Client: Which surface does my minibinder cover on its target, a DUF3131 domain-containing protein from Enterobacteriaceae?

Target: GARVAWQYYVNNTQPNGLANAHDGEPWLSLWSVGSYLFAVVAAEQLHIVTAAEGDERIAAALFTLGQLPLNAQGLPAAQYHADTLHILGNPDSSAIGMGRLLTALQTLLWRYPQHAAAVRDLFNQWRVGALISNSPASQAAAPLHHWALA

Starting binder: FEVELRMARQTLEALQKNPDASSPNVLIIIRFFINLLKRIIEMTDSPAQRREAESLLRQFEAIYRRLSQ

Backbone model:
Amino acid sequence: GARVAWQYYVNNTQPNGLANAHDGEPWLSLWSVGSYLFAVVAAEQLHIVTAAEGDERIAAALFTLGQLPLNAQGLPAAQYHADTLHILGNPDSSAIGMGRLLTALQTLLWRYPQHAAAVRDLFNQWRVGALISNSPASQAAAPLHHWALA
Amino acid sequence: FEVELRMARQTLEALQKNPDASSPNVLIIIRFFINLLKRIIEMTDSPAQRREAESLLRQFEAIYRRLSQ
Repeated sequence: GARVAWQYYVNNTQPNGLANAHDGEPWLSLWSVGSYLFAVVAAEQLHIVTAAEGDERIAAALFTLGQLPLNAQGLPAAQYHADTLHILGNPDSSAIGMGRLLTALQTLLWRYPQHAAAVRDLFNQWRVGALISNSPASQAAAPLHHWALA
Repeated sequence: FEVELRMARQTLEALQKNPDASSPNVLIIIRFFINLLKRIIEMTDSPAQRREAESLLRQFEAIYRRLSQ
């Protein structure tokens, strides 16, 4: 259950504060980052982690999200190398991944006043409207994680 | 909520410039903004922000209904 899902993130969080997309694989996707953020919120709510640990993990993730190289449209790419944060493969963004990530960030914004400024900085940095330009859905397979239903 | 409203305005403008954008990806983004705007309406203390969010919400919902046929 909840502790098994959380143990995955304990085992797969990079030093930069973002989680790998799959166990032992050194890449991440926008979907997986969104799912990680939901998992942190859930773990705090279930008392699997302390509020201080949750806060630290959220702060590290938000800082690293602000460092992601953006594609020519001003959006995060669908996938990155987990440790170097170089764009992995096609620089196009992913509406599915961005939808997941934006929803997670919105949750952080409204639940954690101390993180609201960092989230809004990301909203200001990213050109979300560019997702409308008929880009095809990301070809990267992101696992559907049910953990972050909140 | 000025940042959120600016993001919503810019995205609505993109939707209006691309009226044939009908992919499932567009619907995901529209759904995000519908939920964002509903939350702003619930939480804001600013009548001006509430009025703008309500206007934007109606427009996103109309586009969503058209595209989800």

Consultant: A largely helical, partly hydrophobic face. The binder's first helix runs past target R120, F123, N124, V128, G129 and I132. Its second lies along target A95, I96, L102, T103, Q106 and W110. All structures and binding outcomes here are computed by a prediction model, not measured.

Client: Tell me whether A21V affects how the binder binds the target.

Consultant: It seems to: predicted binding improves. This binder loop residue grazes target I132 and N134 as alanine, and only I132 as valine. Binder I29 also shifts from target I132 to A95. These small changes don't explain the gain, but A21V becomes the running best.

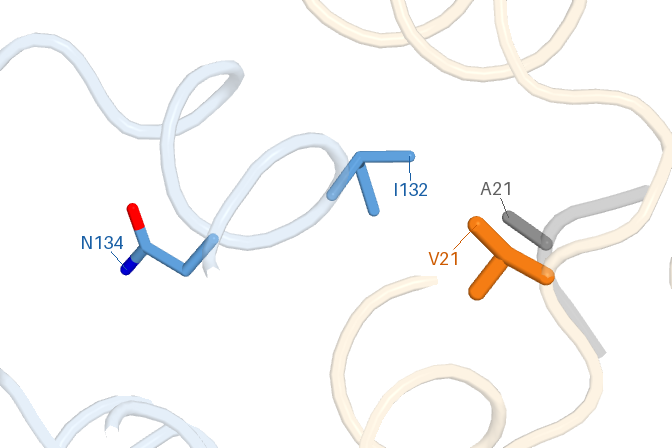
A21V near target I132 and N134, with the old side chain gray, the new one orange and target residues blue. Each close-up shows one of several predicted models, with close polar atoms joined by dashes; the text follows the consensus of the predictions, so the two can differ.

Client: If the binder carried T11S+R39L, would its binding get stronger?

Consultant: No, it is predicted to weaken sharply. In the first helix, T11 rests against target G129 and I132, whereas serine, a methyl group smaller, only skims them. In the second, leucine keeps R39's contact with target W110 but removes the charge. Either could be responsible.

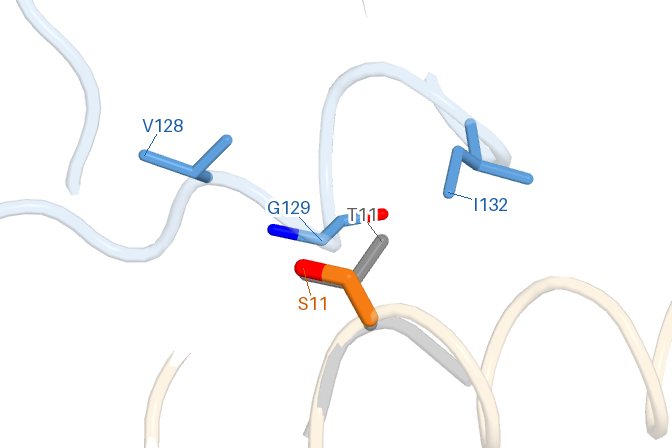
T11S beside target V128, G129 and I132.

Client: Can I order T11V without worrying about losing binding?

Consultant: Yes, predicted binding holds steady. Valine has threonine's branched shape and sits against target V128 and I132 instead of G129 and I132. That suggests shape matters more here than the hydroxyl. With no gain, the running best keeps T11.

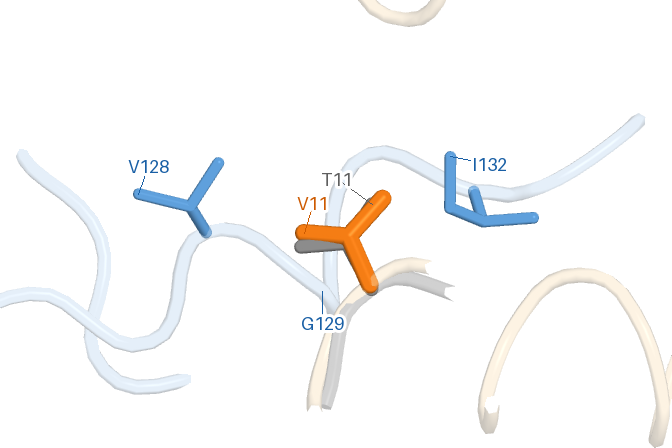
T11V among target V128, G129 and I132.

Client: Does E4Q+L15Y affect binding?

Consultant: It seems to: modelled binding falls steeply. In the first helix, neutral glutamine still touches target F123 but loses E4's salt bridge to target R120. Tyrosine meets target I132 as L15 does. New backbone hydrogen bonds from binder S22 and S23 to target N134 don't rescue the variant. I suspect the lost charge pair, though it isn't isolated.

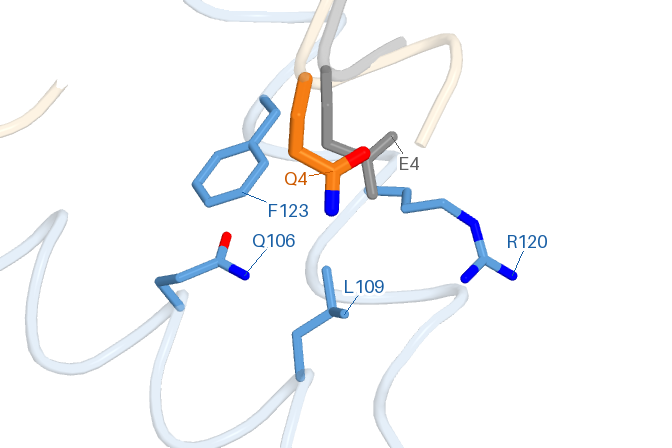
E4Q with target L109, R120 and F123.

Client: Would A14V+L15I make binding stronger?

Consultant: No, the prediction is much weaker. Both first-helix positions keep their partners: target G129 and I132 for residue 14, and I132 for residue 15. So the contacts don't explain the drop. Both new side chains branch close to the backbone, which may crowd this spot or destabilize the helix.

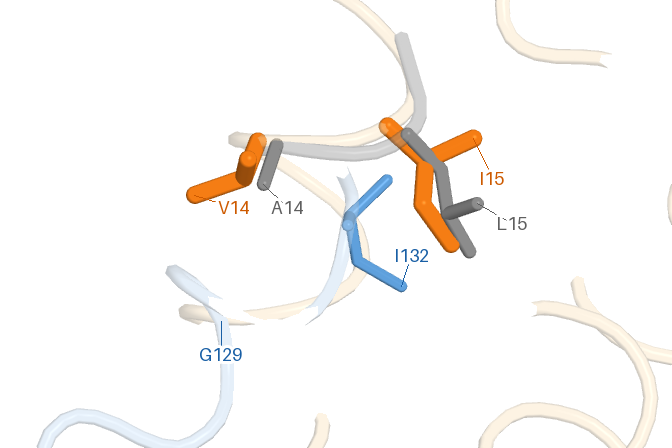
A14V+L15I against target G129 and I132.

Client: Can I order N25G+I28V without losing binding?

Consultant: Yes, binding is expected to improve. Both mutations shrink side chains early in the second helix. N25 lies against target A95 and I96, which glycine hardly reaches, and residue 28 moves from target I96 to G99. Less bulk may let the helix settle closer. The pair joins A21V in the running best.

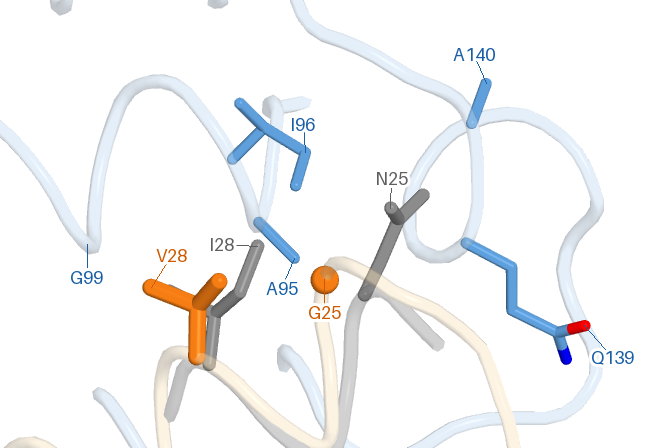
N25G+I28V near target A95, I96 and G99.

Client: Tell me whether P24E+T44V affects binding.

Consultant: It seems to: computed binding improves. At the start of the second helix, P24 only brushes target I96, while the longer glutamate lies against it. Loop residue 44 has no lasting target contact either way. Binder V3 and F32 now reach target F123, though F32 leaves T103, and binder L36 gains a backbone hydrogen bond with target Q106. The binder may be better seated, and both mutations carry forward.

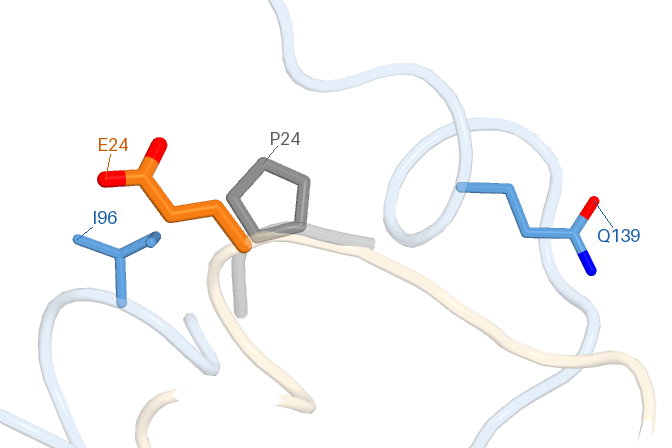
P24E beside target I96 and Q139.

Client: If it carried T11Q+L36Y, would binding get stronger?

Consultant: No, predicted binding is far weaker. The variant has no reliable placement on the target, so I can't describe new contacts. In the running best, T11 fits against target G129 and I132, and L36 against Q106 and W110. Larger, more polar replacements may overfill either spot.

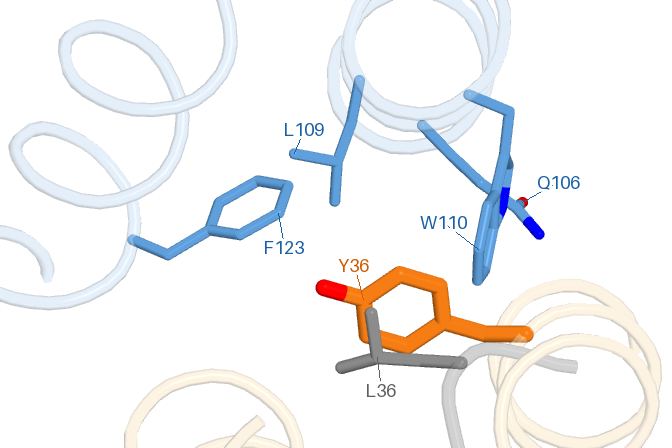
L36Y with target Q106, L109, W110 and F123.

Client: Is I29A+F32W safe to order?

Consultant: No, expect a large drop in binding. In the second helix, alanine gives up I29's hold on target L131. Tryptophan keeps F32's contacts with target L102, Q106 and F123, adding T103 and a hydrogen bond to the L102 backbone. But binder A14, V21 and V28 each lose a contact. The small residue may leave a gap, or the large ring may prop the surfaces apart.

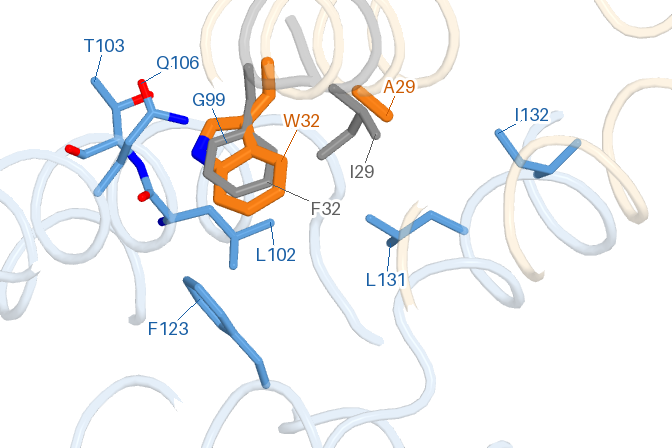
I29A+F32W among target L102, Q106, F123, L131 and I132.

Client: Does V21Q affect binding?

Consultant: It doesn't appear to in the prediction. In the running best, V21 now rests on target S133 and N134, while glutamine only grazes I132 and N134. That loop contact seems dispensable, but with nothing gained, V21 stays.

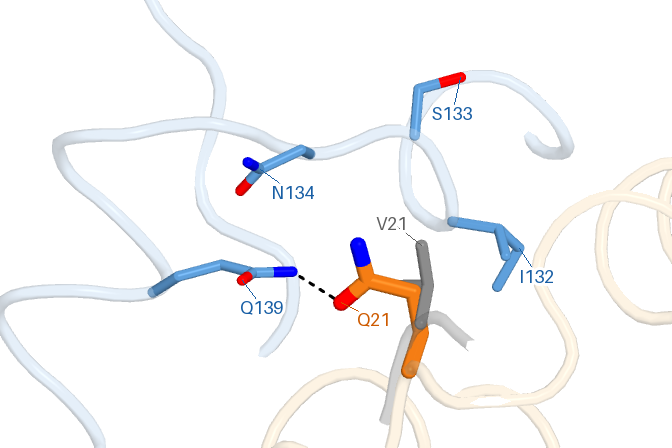
V21Q near target I132, S133 and N134.

Client: Would R6V+V21I strengthen binding?

Consultant: No, it is predicted to weaken instead. Valine can't make the hydrogen bond from first-helix R6 to target N124. Isoleucine keeps V21's contacts and adds target I132, while binder L36 loses its hydrogen bond with target Q106. Since position 21 tolerates glutamine, R6V is the likelier cause, though that is an inference.

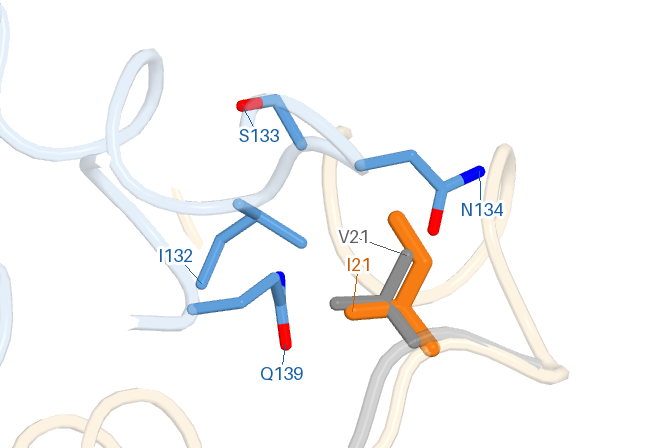
V21I beside target I132, S133 and N134.

Client: Can I order N18S+G25A without worrying?

Consultant: No, predicted binding drops a long way. Loop residue 18 stays at the fringe, skimming target I132 and S133 instead of I132 and N134. Alanine presses on target A95 and I96, which G25 scarcely touches. Binder V21 loses target N134, and L36 again loses its hydrogen bond. Even a methyl group may act as a wedge here, or N18 may help shape the binder's loop.

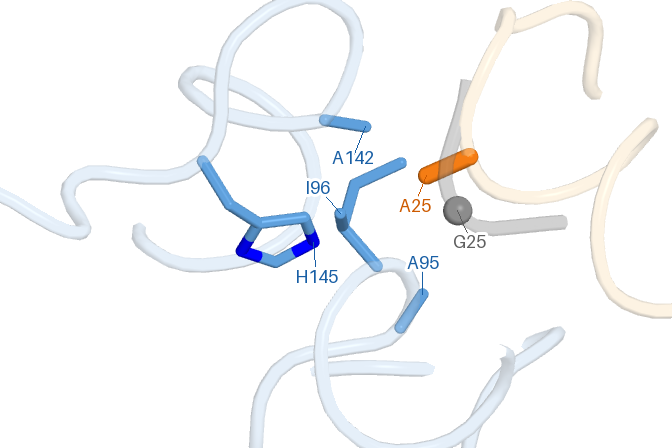
G25A next to target A95 and I96.

Client: Tell me whether L15F affects binding.

Consultant: It doesn't appear to: modelled binding is about the same. Phenylalanine leans on target I132 just as leucine does, so there seems to be room for a ring. That makes bulk alone a poor explanation for the L15Y variant's result. The running best keeps L15.

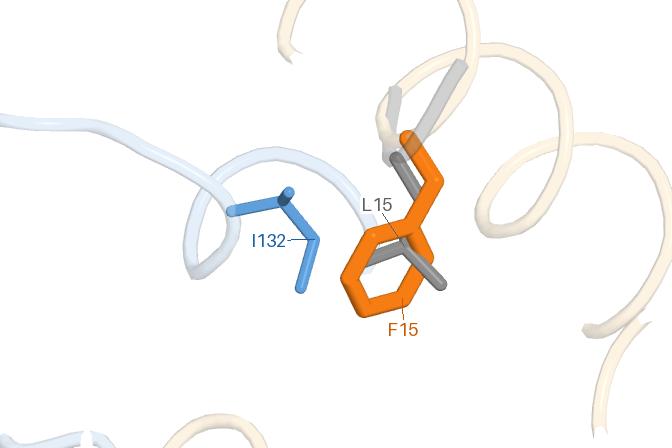
L15F against target I132.

Client: If it carried F32L+N35H, would binding get stronger?

Consultant: No, computed binding weakens. Leucine keeps target L102 and picks up T103, but loses F32's contacts with Q106 and F123. A turn along the helix, residue 35 only brushes target Q106 either way. Binder F1, T11 and V21 also shed contacts. The ring's reach may matter, although histidine could contribute to the loss.

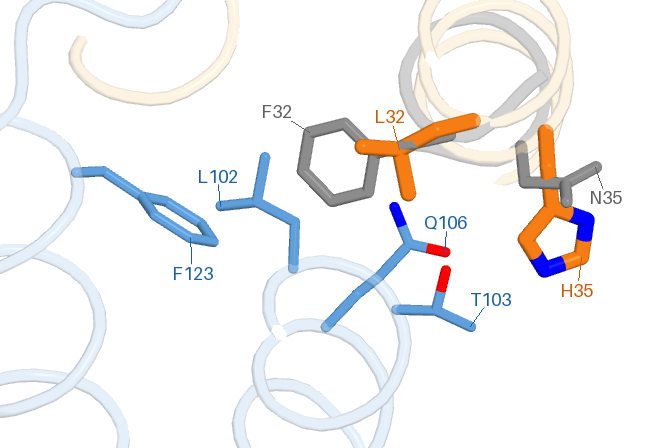
F32L+N35H with target L102, T103, Q106 and F123.

Client: Can I order F1M+V21I without losing binding?

Consultant: Yes, binding is expected to hold steady. At the binder's N-terminus, methionine covers target W110 as phenylalanine does, and isoleucine keeps V21's contacts with target S133 and N134. Both swaps preserve hydrophobic character. Neither is kept, but the result adds to my suspicion of R6V in the earlier pair.

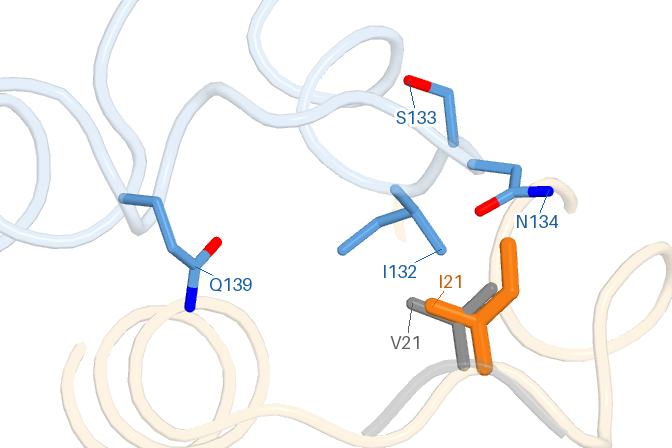
V21I near target S133 and N134.

Client: Does E4S+R39Q affect binding?

Consultant: It seems to: predicted binding weakens greatly. Short, neutral serine loses E4's salt bridge to target R120 and hardly reaches F123. Glutamine keeps R39's contact with target W110 and adds hydrogen bonds to Q106 and W110, yet binder F32 loses target F123 and L36 its hydrogen bond. Every variant replacing E4 or R39 so far fares badly, but always with another mutation present.

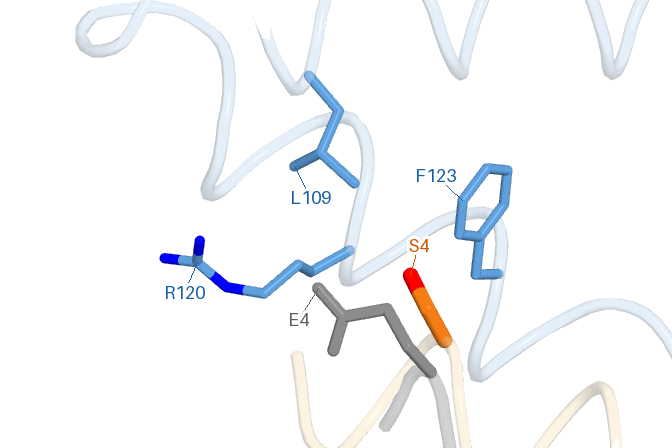
E4S beside target L109, R120 and F123.

Client: Would V3K make binding stronger?

Consultant: No, the model makes it far weaker. First-helix V3 nestles against target R120, F123 and N124. Lysine makes no lasting contact, and the binder sits differently on the target. As the only mutation, it accounts for the drop, probably because a long, positive side chain suits neither the F123 ring nor the positive R120.

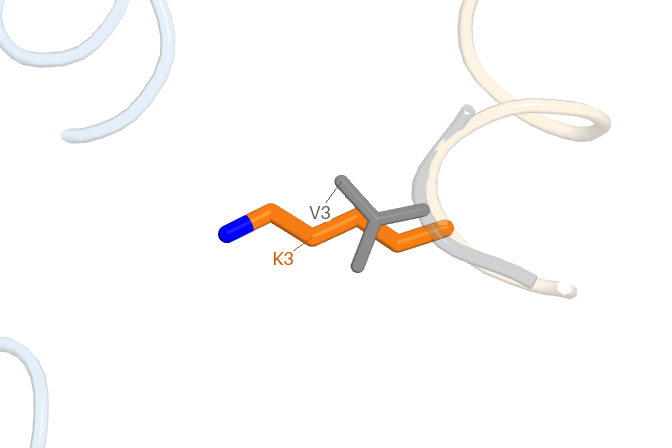
V3K, with the old binder overlaid on the new pose and no target residue near enough to draw.

Client: Can I order S22L+G25V without losing binding?

Consultant: No, a large loss is predicted. Loop residue S22 grazes target Q139, while leucine has no consistent partner. The binder takes a different position, with residue 25 against target F123 instead of near A95 and I96. As with G25A, a side chain may not fit the original spot, though neither variant changes glycine alone.

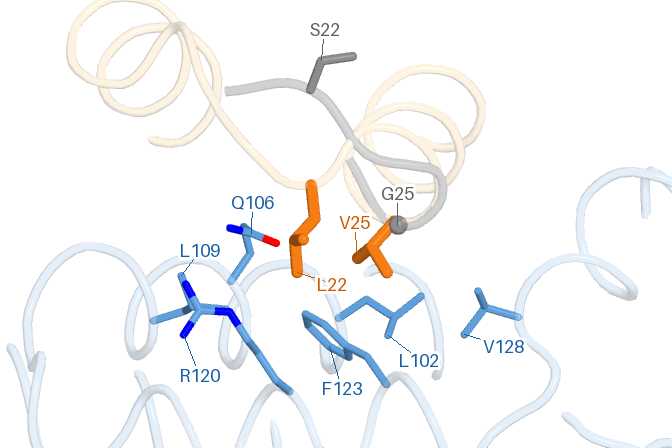
S22L+G25V near target L102, Q106 and F123, with the old binder overlaid on the new pose.

Client: Tell me whether V21A affects binding.

Consultant: It doesn't appear to: predicted binding is about level. Alanine gives up target S133 and N134 and only brushes I132. Valine's earlier advantage doesn't show here, so it may depend on the surrounding sequence. The running best keeps V21.

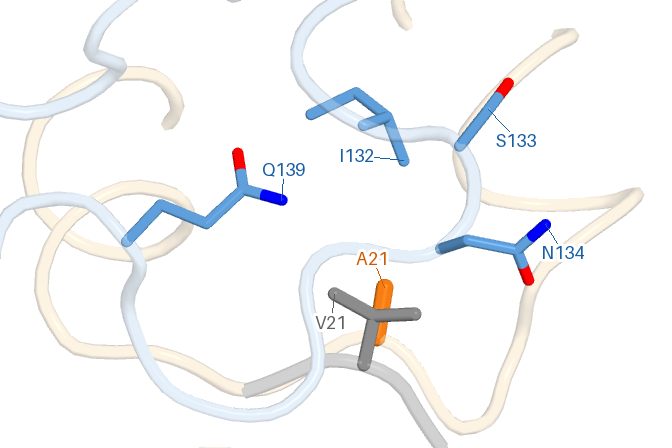
V21A near target I132, S133 and N134.

Client: Which design comes out best overall?

Consultant: The one carrying A21V+P24E+N25G+I28V+T44V. Its interface is modelled with confidence, and its predicted binding is far better than the starting binder's.

Final binder: FEVELRMARQTLEALQKNPDVSSEGVLVIIRFFINLLKRIIEMVDSPAQRREAESLLRQFEAIYRRLSQ

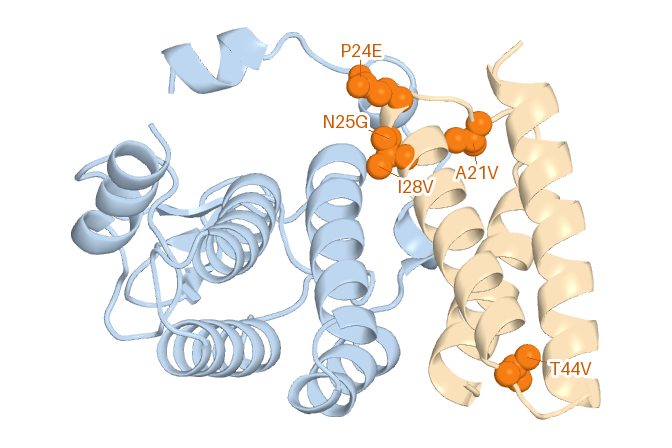
The whole final complex, with the target pale blue, the binder pale orange and side chains that differ from the start as orange spheres.

Client: What does this target want from a binder?

Consultant: The predictions favor a close hydrophobic fit with polar anchors alongside. On the first helix, that means compact V3 and M7 against target F123, negative E4 paired with target R120, and R6 hydrogen bonding to target N124. Beside target G129 and I132, they favor threonine or valine at binder position 11, alanine at 14, and leucine or phenylalanine at 15.

On the second helix, they favor E24, G25 and V28 along target A95 to G99. Binder I29 and F33 cover target L131 and V128, F32 spans target L102, Q106 and F123, and L36, R39 and M43 meet target W110. Binder position 21 is permissive in the final design.

The clearest thing to avoid is lysine at position 3. The predictions also disfavor removing the charges at 4, 6 and 39, adding bulk at 14, 25 or 36, shrinking 29 and resizing F32, though that evidence comes from paired mutations. Extra hydrogen bonds don't rescue the modelled variants that give up these features.